A binder for this site on the sporulation protein from Butyrivibrio faces a mixed chemical problem. The target's strands and loops present greasy side chains, charged side chains and backbone groups close together. Covering the greasy parts is favorable, but any polar group buried along the way needs a partner to replace the water it loses.

Target sequence: MKEFSPIITIHGNKELYIENFKKIYELRNELVKIMTDESIVNIKGNNLYVEYMNDSDIKIIGNLSEVKLSEV

Starting design, an 88-residue minibinder: NKKEEELKKLLEELEEVLKESNVSDEIREEIKDLIEFIREVEEYDSKTKRRIRAEILKIIQELQEEGSDDTEPLIEVLIEILNVIKSM

A model of the two together, with the target as the first chain:
Amino acid sequence: MKEFSPIITIHGNKELYIENFKKIYELRNELVKIMTDESIVNIKGNNLYVEYMNDSDIKIIGNLSEVKLSEV
Amino acid sequence: NKKEEELKKLLEELEEVLKESNVSDEIREEIKDLIEFIREVEEYDSKTKRRIRAEILKIIQELQEEGSDDTEPLIEVLIEILNVIKSM
């Protein structure tokens, strides 16, 4: 049975919010990798960190330079 | 049970990596306090999970600011703990 699709929201180049993420692969100042059911969200920038998370959602803030979706 | 067992193994790994790391005394104590707190948890309700997540995220940010070669293995184990807590 399919779950809810991930929703990625980007505000300017400062905030990125993912609803329905599955797993955190990497958290670095310049690189964050978040797994979803449909893709790996690759976030490049500087001063990246997690502002908050819960069981389903995660918010990354900092200076975003690139967001790439790759195969899981 | 299976997730709790996985978490216990990750705490043992975190302790071992901490012994080999050259982090500040302050960060070392924070990680030791986190391990002790998690080992005393009986139920992983939303309040407890939120507290654990907040402390882990704070420690990860401090490790990122310190930026030595020794911090990456600690961050990797802390991320695995976050992922296990999420699934509990």
């Amino acid at each position: 049975m399919k779950e809810f699709s991930p929703i990625i929201t980007i505000h300017g180049n400062k905030e990125l919010y993912i609803e329905n993420f599955k797993k955190i692969y990497e958290l670095r100042n310049e690189l964050v990798k978040i797994m979803t059911d449909e893709s790996i969200v690759n976030i490049k920038g500087n001063n990246l960190y997690v502002e908050y998370m819960n069981d389903s959602d995660i918010k990354i803030i900092g200076n975003l330079s690139e967001v790439k979706l790759s195969e899981v | 049970n299976k997730k709790e067992e996985e978490l216990k193994k990750l705490l043992e790994e975190l302790e071992e990596v901490l012994k080999e790391s050259n982090v500040s005394d302050e960060i070392r104590e924070e990680i030791k306090d986190l391990i002790e707190f998690i080992r005393e948890v009986e139920e992983y309700d939303s309040k407890t999970k939120r507290r654990i997540r907040a402390e882990i995220l704070k420690i990860i940010q401090e490790l990122q600011e310190e930026g030595s070669d020794d911090t990456e293995p600690l961050i990797e184990v802390l991320i695995e703990i976050l992922n296990v807590i999420k699934s509990m």

All structures and binding effects here come from computation, and none is an experimental result. The binder meets the target with helices 3 and 4. Each mutant is made from, and compared with, the reference, meaning the best design so far. Its substitutions are carried forward only if it improves on that reference. Substitutions always refer to the binder, and target residues are marked as such.

Problem: What does I79T+L82I, both in helix 4, do to binding?

Solution: It is predicted to weaken binding. I79 lies against target I24, E26 and L27, whereas the smaller, more polar threonine reaches only I24. I82 keeps leucine's contact with target M53. Helix 3 gains some contacts but loses others, including the salt bridge from K49 to target D55. Thinner hydrophobic cover at position 79 is a plausible cost.

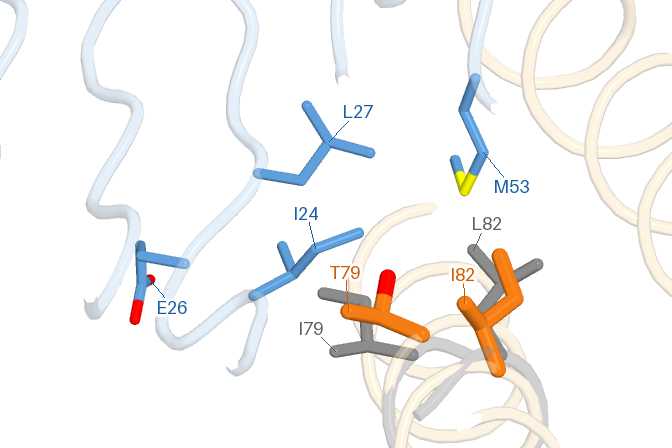
I79T+L82I beside target I24, E26, L27 and M53, with old side chains in gray, new ones in orange and target residues in blue. Throughout, dashed lines are the polar contacts of just the one model drawn; the text goes by what most predictions agree on, which may be fewer bonds.

Problem: How does I60Q+I79K compare with the reference?

Solution: This mutant is expected to hurt badly, and it yields no reliable model of the complex. In the reference, I60 in helix 3 grazes target L27 and I79 rests on it. Placing an amide and a charge beside that leucine probably carries a price in lost hydration.

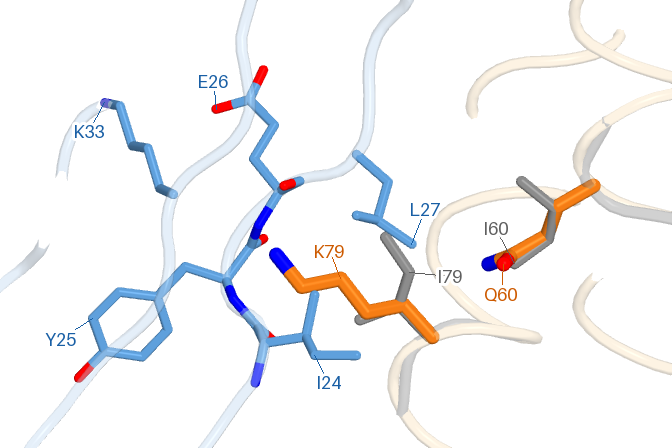
I60Q+I79K laid onto the reference pose, near target I24, E26 and L27.

Problem: What follows from R53M+N83G?

Solution: Predicted binding diminishes. R53 in helix 3 forms a salt bridge with target D55 and a hydrogen bond to the backbone of target M53; methionine makes neither and just leans on target N54. Glycine in helix 4 gives up N83's packing on target K23 and I24 and its hydrogen bond to the I24 backbone. Glycine also tends to destabilize helices.

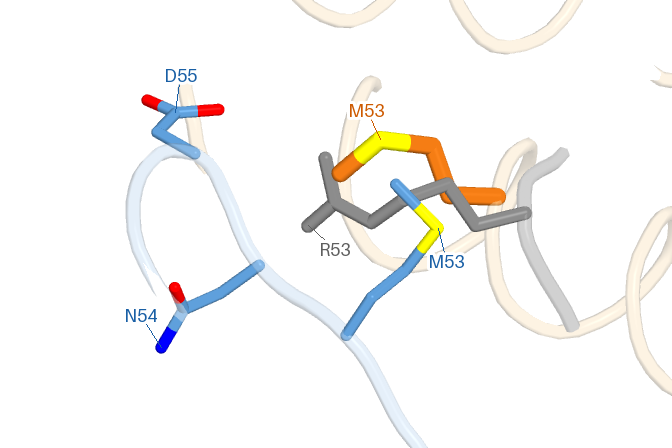
R53M near target M53, N54 and D55.

Problem: Does R53I+Q64I+E72K change binding?

Solution: Binding is predicted to stay about the same. I53 still touches target M53 but lacks arginine's polar bonds. I64, in helix 3, trades a hydrogen bond to the backbone of target L27 for packing on target N29. K72, in helix 4, loses glutamate's salt bridge with target R28. These polar links seem dispensable here, although new packing by I60 and K86 may offset their loss.

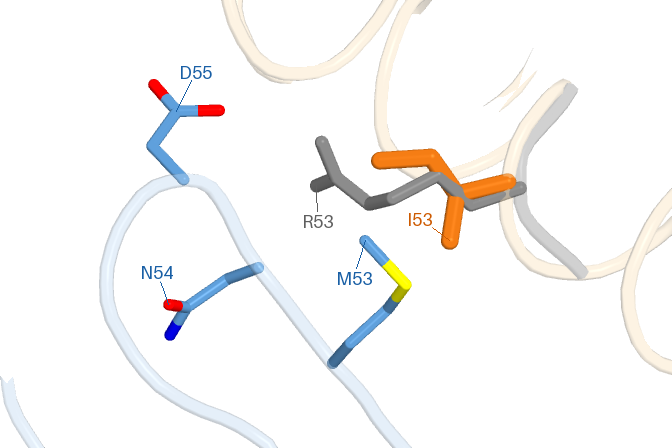
R53I with target M53, N54 and D55.

Problem: What is the effect of I79Y+K86F?

Solution: The pair is predicted to weaken binding sharply, with no dependable pose. K86, near the end of helix 4, hydrogen-bonds to the backbone of target F21 and D55, which a phenylalanine ring cannot do. Tyrosine may also be too bulky for isoleucine's place on the target strand.

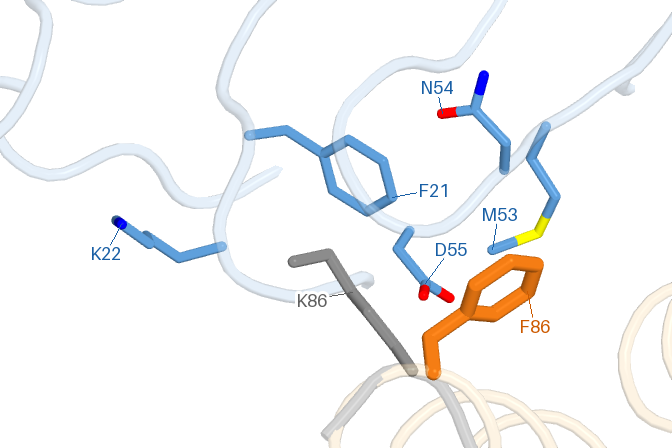
K86F laid onto the reference pose, near target F21, K22 and D55.

Problem: How does Q61S+Q64G+K86R fare?

Solution: It is expected to hurt. Serine loses Q61's faint touch on target Y49. G64 bonds through its backbone to target N29 but gives up the hydrogen bond to target L27. R86 keeps lysine's contacts and adds a bond to the backbone of target K22 and packing on target M53. Those gains do not rescue the mutant, perhaps because helix 3 is now pared back.

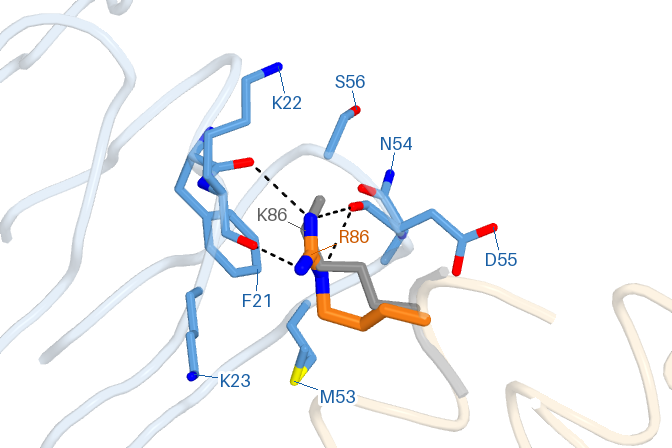
K86R among target F21, K22, M53 and D55.

Problem: What happens with K49S+L82Q+K86V?

Solution: Predicted binding diminishes greatly, and the binder cannot be placed with confidence. Serine cannot replace the salt bridge from K49 in helix 3 to target D55, and valine cannot replace K86's hydrogen bonds. Glutamine puts a polar group where leucine covers target M53. Any of these could contribute.

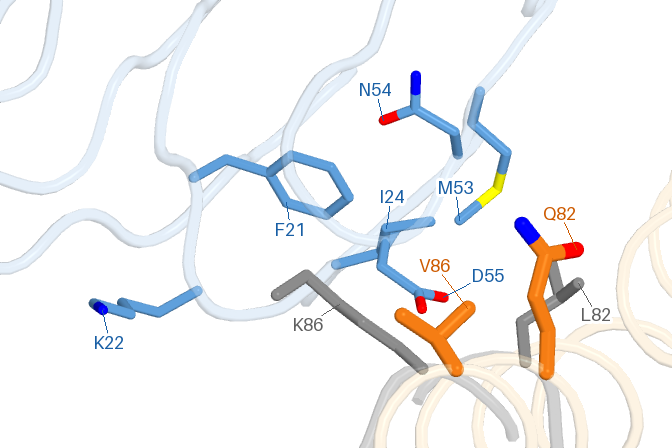
L82Q+K86V laid onto the reference pose, near target F21, I24, M53 and D55.

Problem: Where does L57F+Q64N+I79M stand against the reference?

Solution: This combination is predicted to weaken binding. F57, in helix 3, adds target L27 to leucine's contacts with target V50 and M53. N64 keeps the bond to L27 and packs on target R28 and N29, while M79 extends to target Y25. However, E72 loses target R28, L82 slips from target M53 to I24, and R53 loses its backbone partner. The larger side chains may disturb the fit of their neighbors.

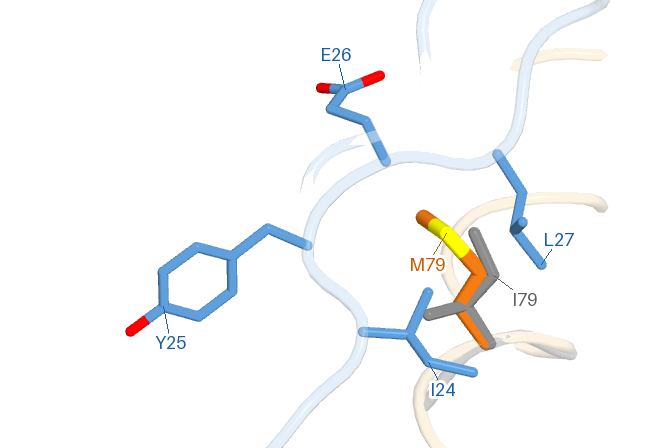
I79M along target I24, Y25, E26 and L27.

Problem: What does Q61L+I75M+N83Y do?

Solution: It is expected to hurt severely, leaving no trustworthy pose. Q61 and I75, the latter in helix 4, only brush target Y49 and L27, respectively. N83 has a more specific role, and a large ring is unlikely to reproduce its short hydrogen bond to the backbone of target I24.

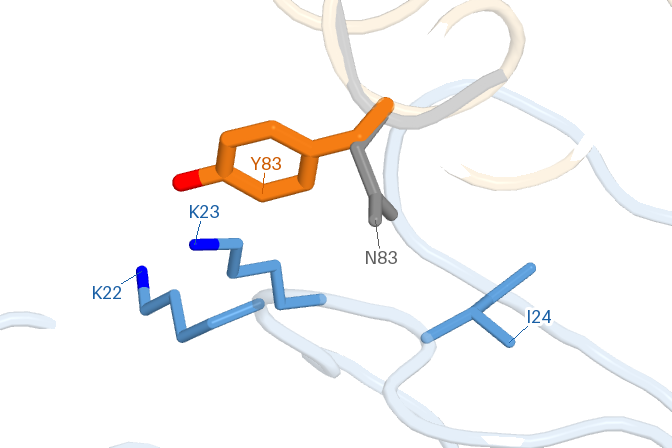
N83Y laid onto the reference pose, beside target K22, K23 and I24.

Problem: How does binding respond to K49D+Q61R+L82S?

Solution: The prediction is much weaker binding, without a credible bound arrangement. Aspartate at 49 would turn an attraction to target D55 into a repulsion. Serine is too small and polar to cover target M53 as leucine does, and R61 brings a charge near target Y49. Their separate effects are unknown.

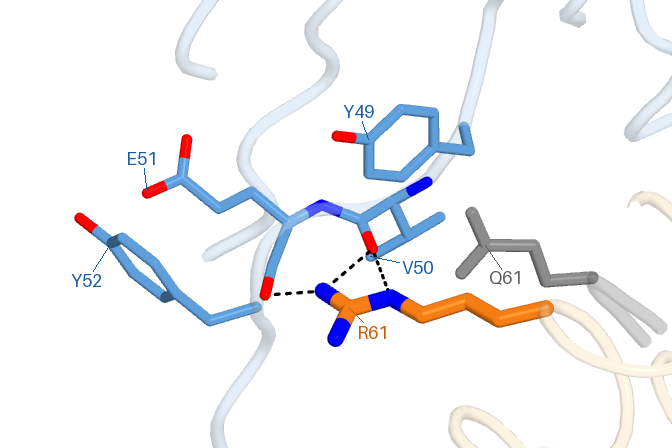
Q61R near target Y49, V50, E51 and Y52.

Problem: What comes of R53H+N83Y?

Solution: Binding is predicted to diminish steeply, and the pose is uncertain. Histidine is shorter than arginine and mostly neutral, making it a poor partner for target D55. Yet the mutant containing R53I holds level without that salt bridge, so suspicion falls more on tyrosine replacing N83 against the target strand.

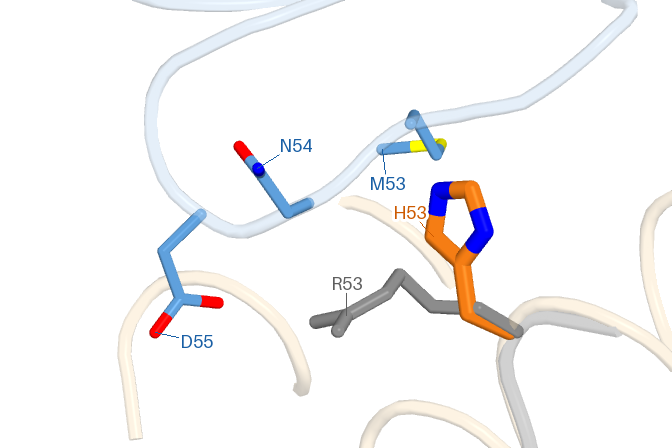
R53H laid onto the reference pose, near target M53, N54 and D55.

Problem: What is the result of E72L+N83Q?

Solution: The mutant is expected to hurt greatly. L72 touches target R28 but cannot pair with its charge. Q83 retains an amide, yet contacts only target K23 and loses the bond to the I24 backbone. Helix 3 also rearranges its contacts, with K49 parting from target D55. Since the mutant containing E72K is tolerated, glutamine's extra length is the likelier problem.

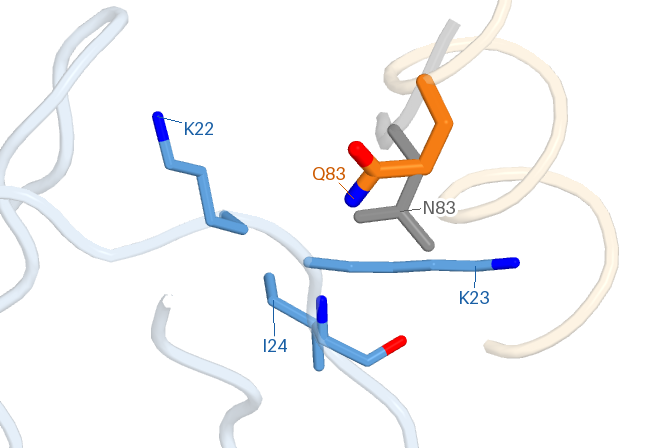
N83Q beside target K22, K23 and I24.

Problem: Does L57R+L82F alter binding?

Solution: Yes, it is predicted to weaken binding. R57 keeps target M53 but exchanges target V50 for Y52, bringing a charge to a greasy patch. F82 spreads from target M53 onto F21 and I24. Meanwhile, K49 loses its salt bridge and R53 loses its hold on target M53, so the added bulk may unseat helix 3.

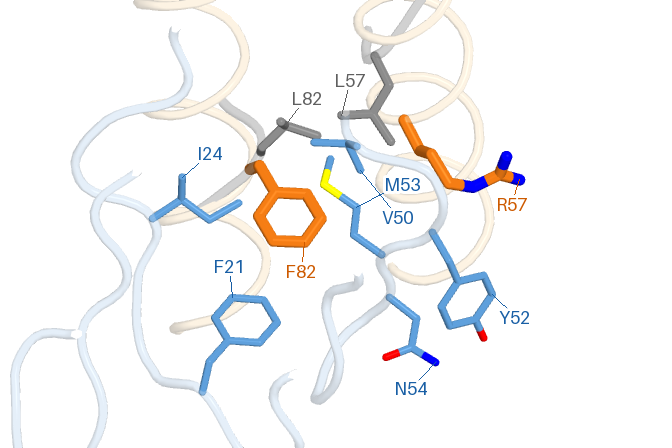
L57R+L82F around target F21, I24, V50, Y52 and M53.

Problem: How does K49Y+N83D+K86V perform?

Solution: A large loss of binding is predicted, with no convincing pose. The lysines that engage target D55 are both gone. Aspartate matches asparagine in size but lacks the amide NH₂, so it cannot donate a hydrogen bond to the backbone of target I24.

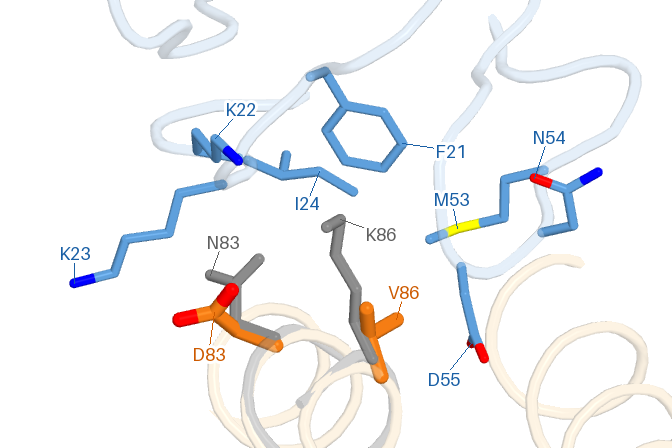
N83D+K86V laid onto the reference pose, near target F21, K23, I24 and D55.

Problem: What does Q61I+I75N do to the interface?

Solution: Predicted binding is essentially unchanged. I61 rests on target Y49, which glutamine only skims, and N75 stays as marginal to target L27 as isoleucine is. E72 loses its salt bridge with target R28. Positions 61 and 75 appear to have some latitude, though gains and losses could be cancelling.

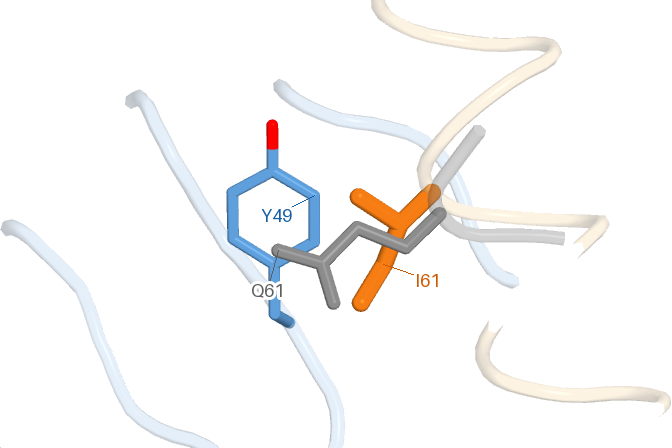
Q61I next to target Y49.

Problem: What is the outcome of L57R+N83D?

Solution: This pair is expected to hurt heavily, and no pose is well supported. Arginine replaces leucine's nonpolar contact with target V50 and M53, while aspartate removes the donor facing the backbone of target I24. Both introduce charges where they are probably hard to satisfy. The starting design remains the reference.

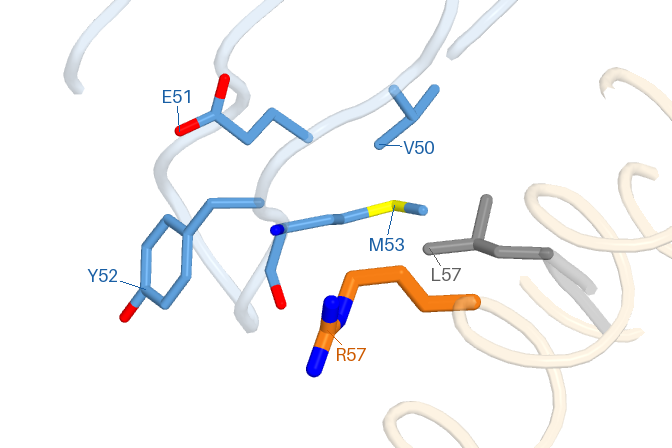
L57R near target V50, Y52 and M53.

Problem: How does R50Q+Q64M, both in helix 3, affect binding?

Solution: It is predicted to boost binding and becomes the reference. R50 has no lasting target contact, whereas Q50 packs on target N54 and hydrogen-bonds to the backbone of target M53. R53 gives up its own bond to that backbone and settles against target D55. M64 exchanges the hydrogen bond to target L27 for packing on target R28 and N29, which may suit its flexible, nonpolar chain. Neither substitution is tested alone, so the credit belongs to the pair.

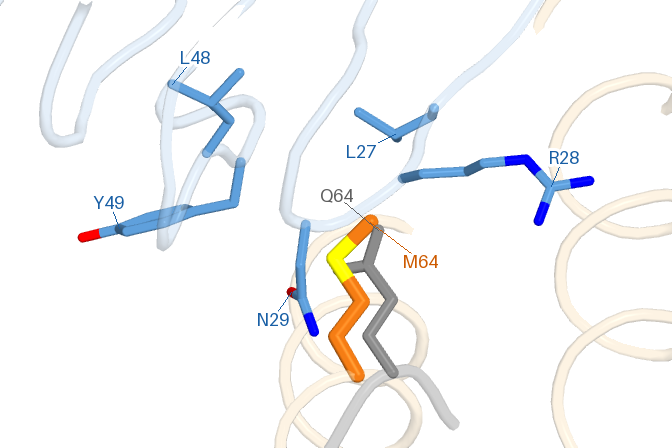
Q64M near target L27, R28 and N29.

Problem: What does V23I+E72N+E76D do to this reference?

Solution: The mutant is predicted to strengthen binding, and its substitutions are all carried forward. N72 replaces glutamate's salt bridge with a hydrogen bond and packing on target R28. D76, a turn along helix 4, forms a salt bridge with that arginine, which E76 does not steadily contact. M64 gains a backbone hydrogen bond to target N29. Position 23, in a binder loop, makes no stable target contact either way. The shared grip on R28 is a likely explanation, though not an isolated one.

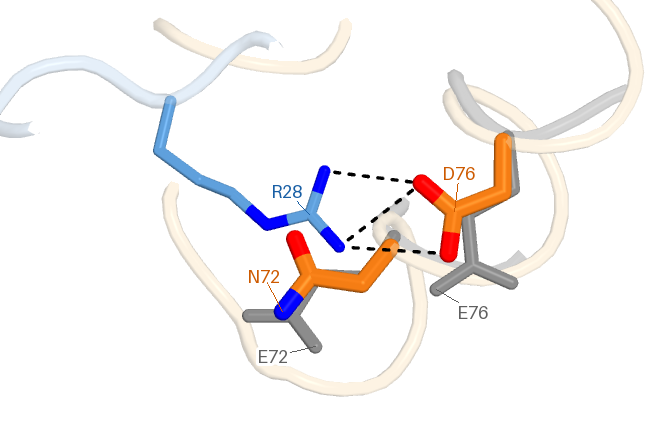
E72N+E76D around target R28.

The best design overall is the starting design with V23I+R50Q+Q64M+E72N+E76D, and its interface is predicted with confidence.

Final sequence: NKKEEELKKLLEELEEVLKESNISDEIREEIKDLIEFIREVEEYDSKTKQRIRAEILKIIQELMEEGSDDTNPLIDVLIEILNVIKSM

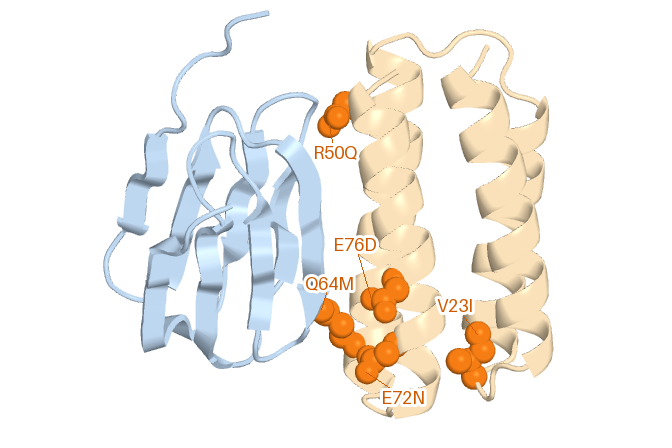
The whole final complex, with the target in pale blue, the binder in pale orange and side chains that differ from the start as orange spheres.

The predictions favor a center of medium-sized aliphatic side chains: binder L57 on target V50 and M53, I79 on target I24, E26 and L27, and L82 on target M53. Beside these, they favor donors of the proper reach for the target's backbone, with Q50 bonding to target M53, N83 to target I24, and K86 to target F21, K22 and D55.

At the edges, the favored design meets target D55 with positive K49 and R53, and target R28 with the amide of N72, the carboxylate of D76 and packing from M64. Positions 53, 61 and 75 appear more forgiving than the center.

The predictions argue against polar, charged or aromatic replacements at 57, 79 and 82, against replacing N83 even with glutamine or aspartate, and against removing the positive charge at 49 or 86. Because every mutant combines substitutions, these preferences are inferences. Extra contacts alone are a poor guide, since they can come at the expense of a neighbor's fit.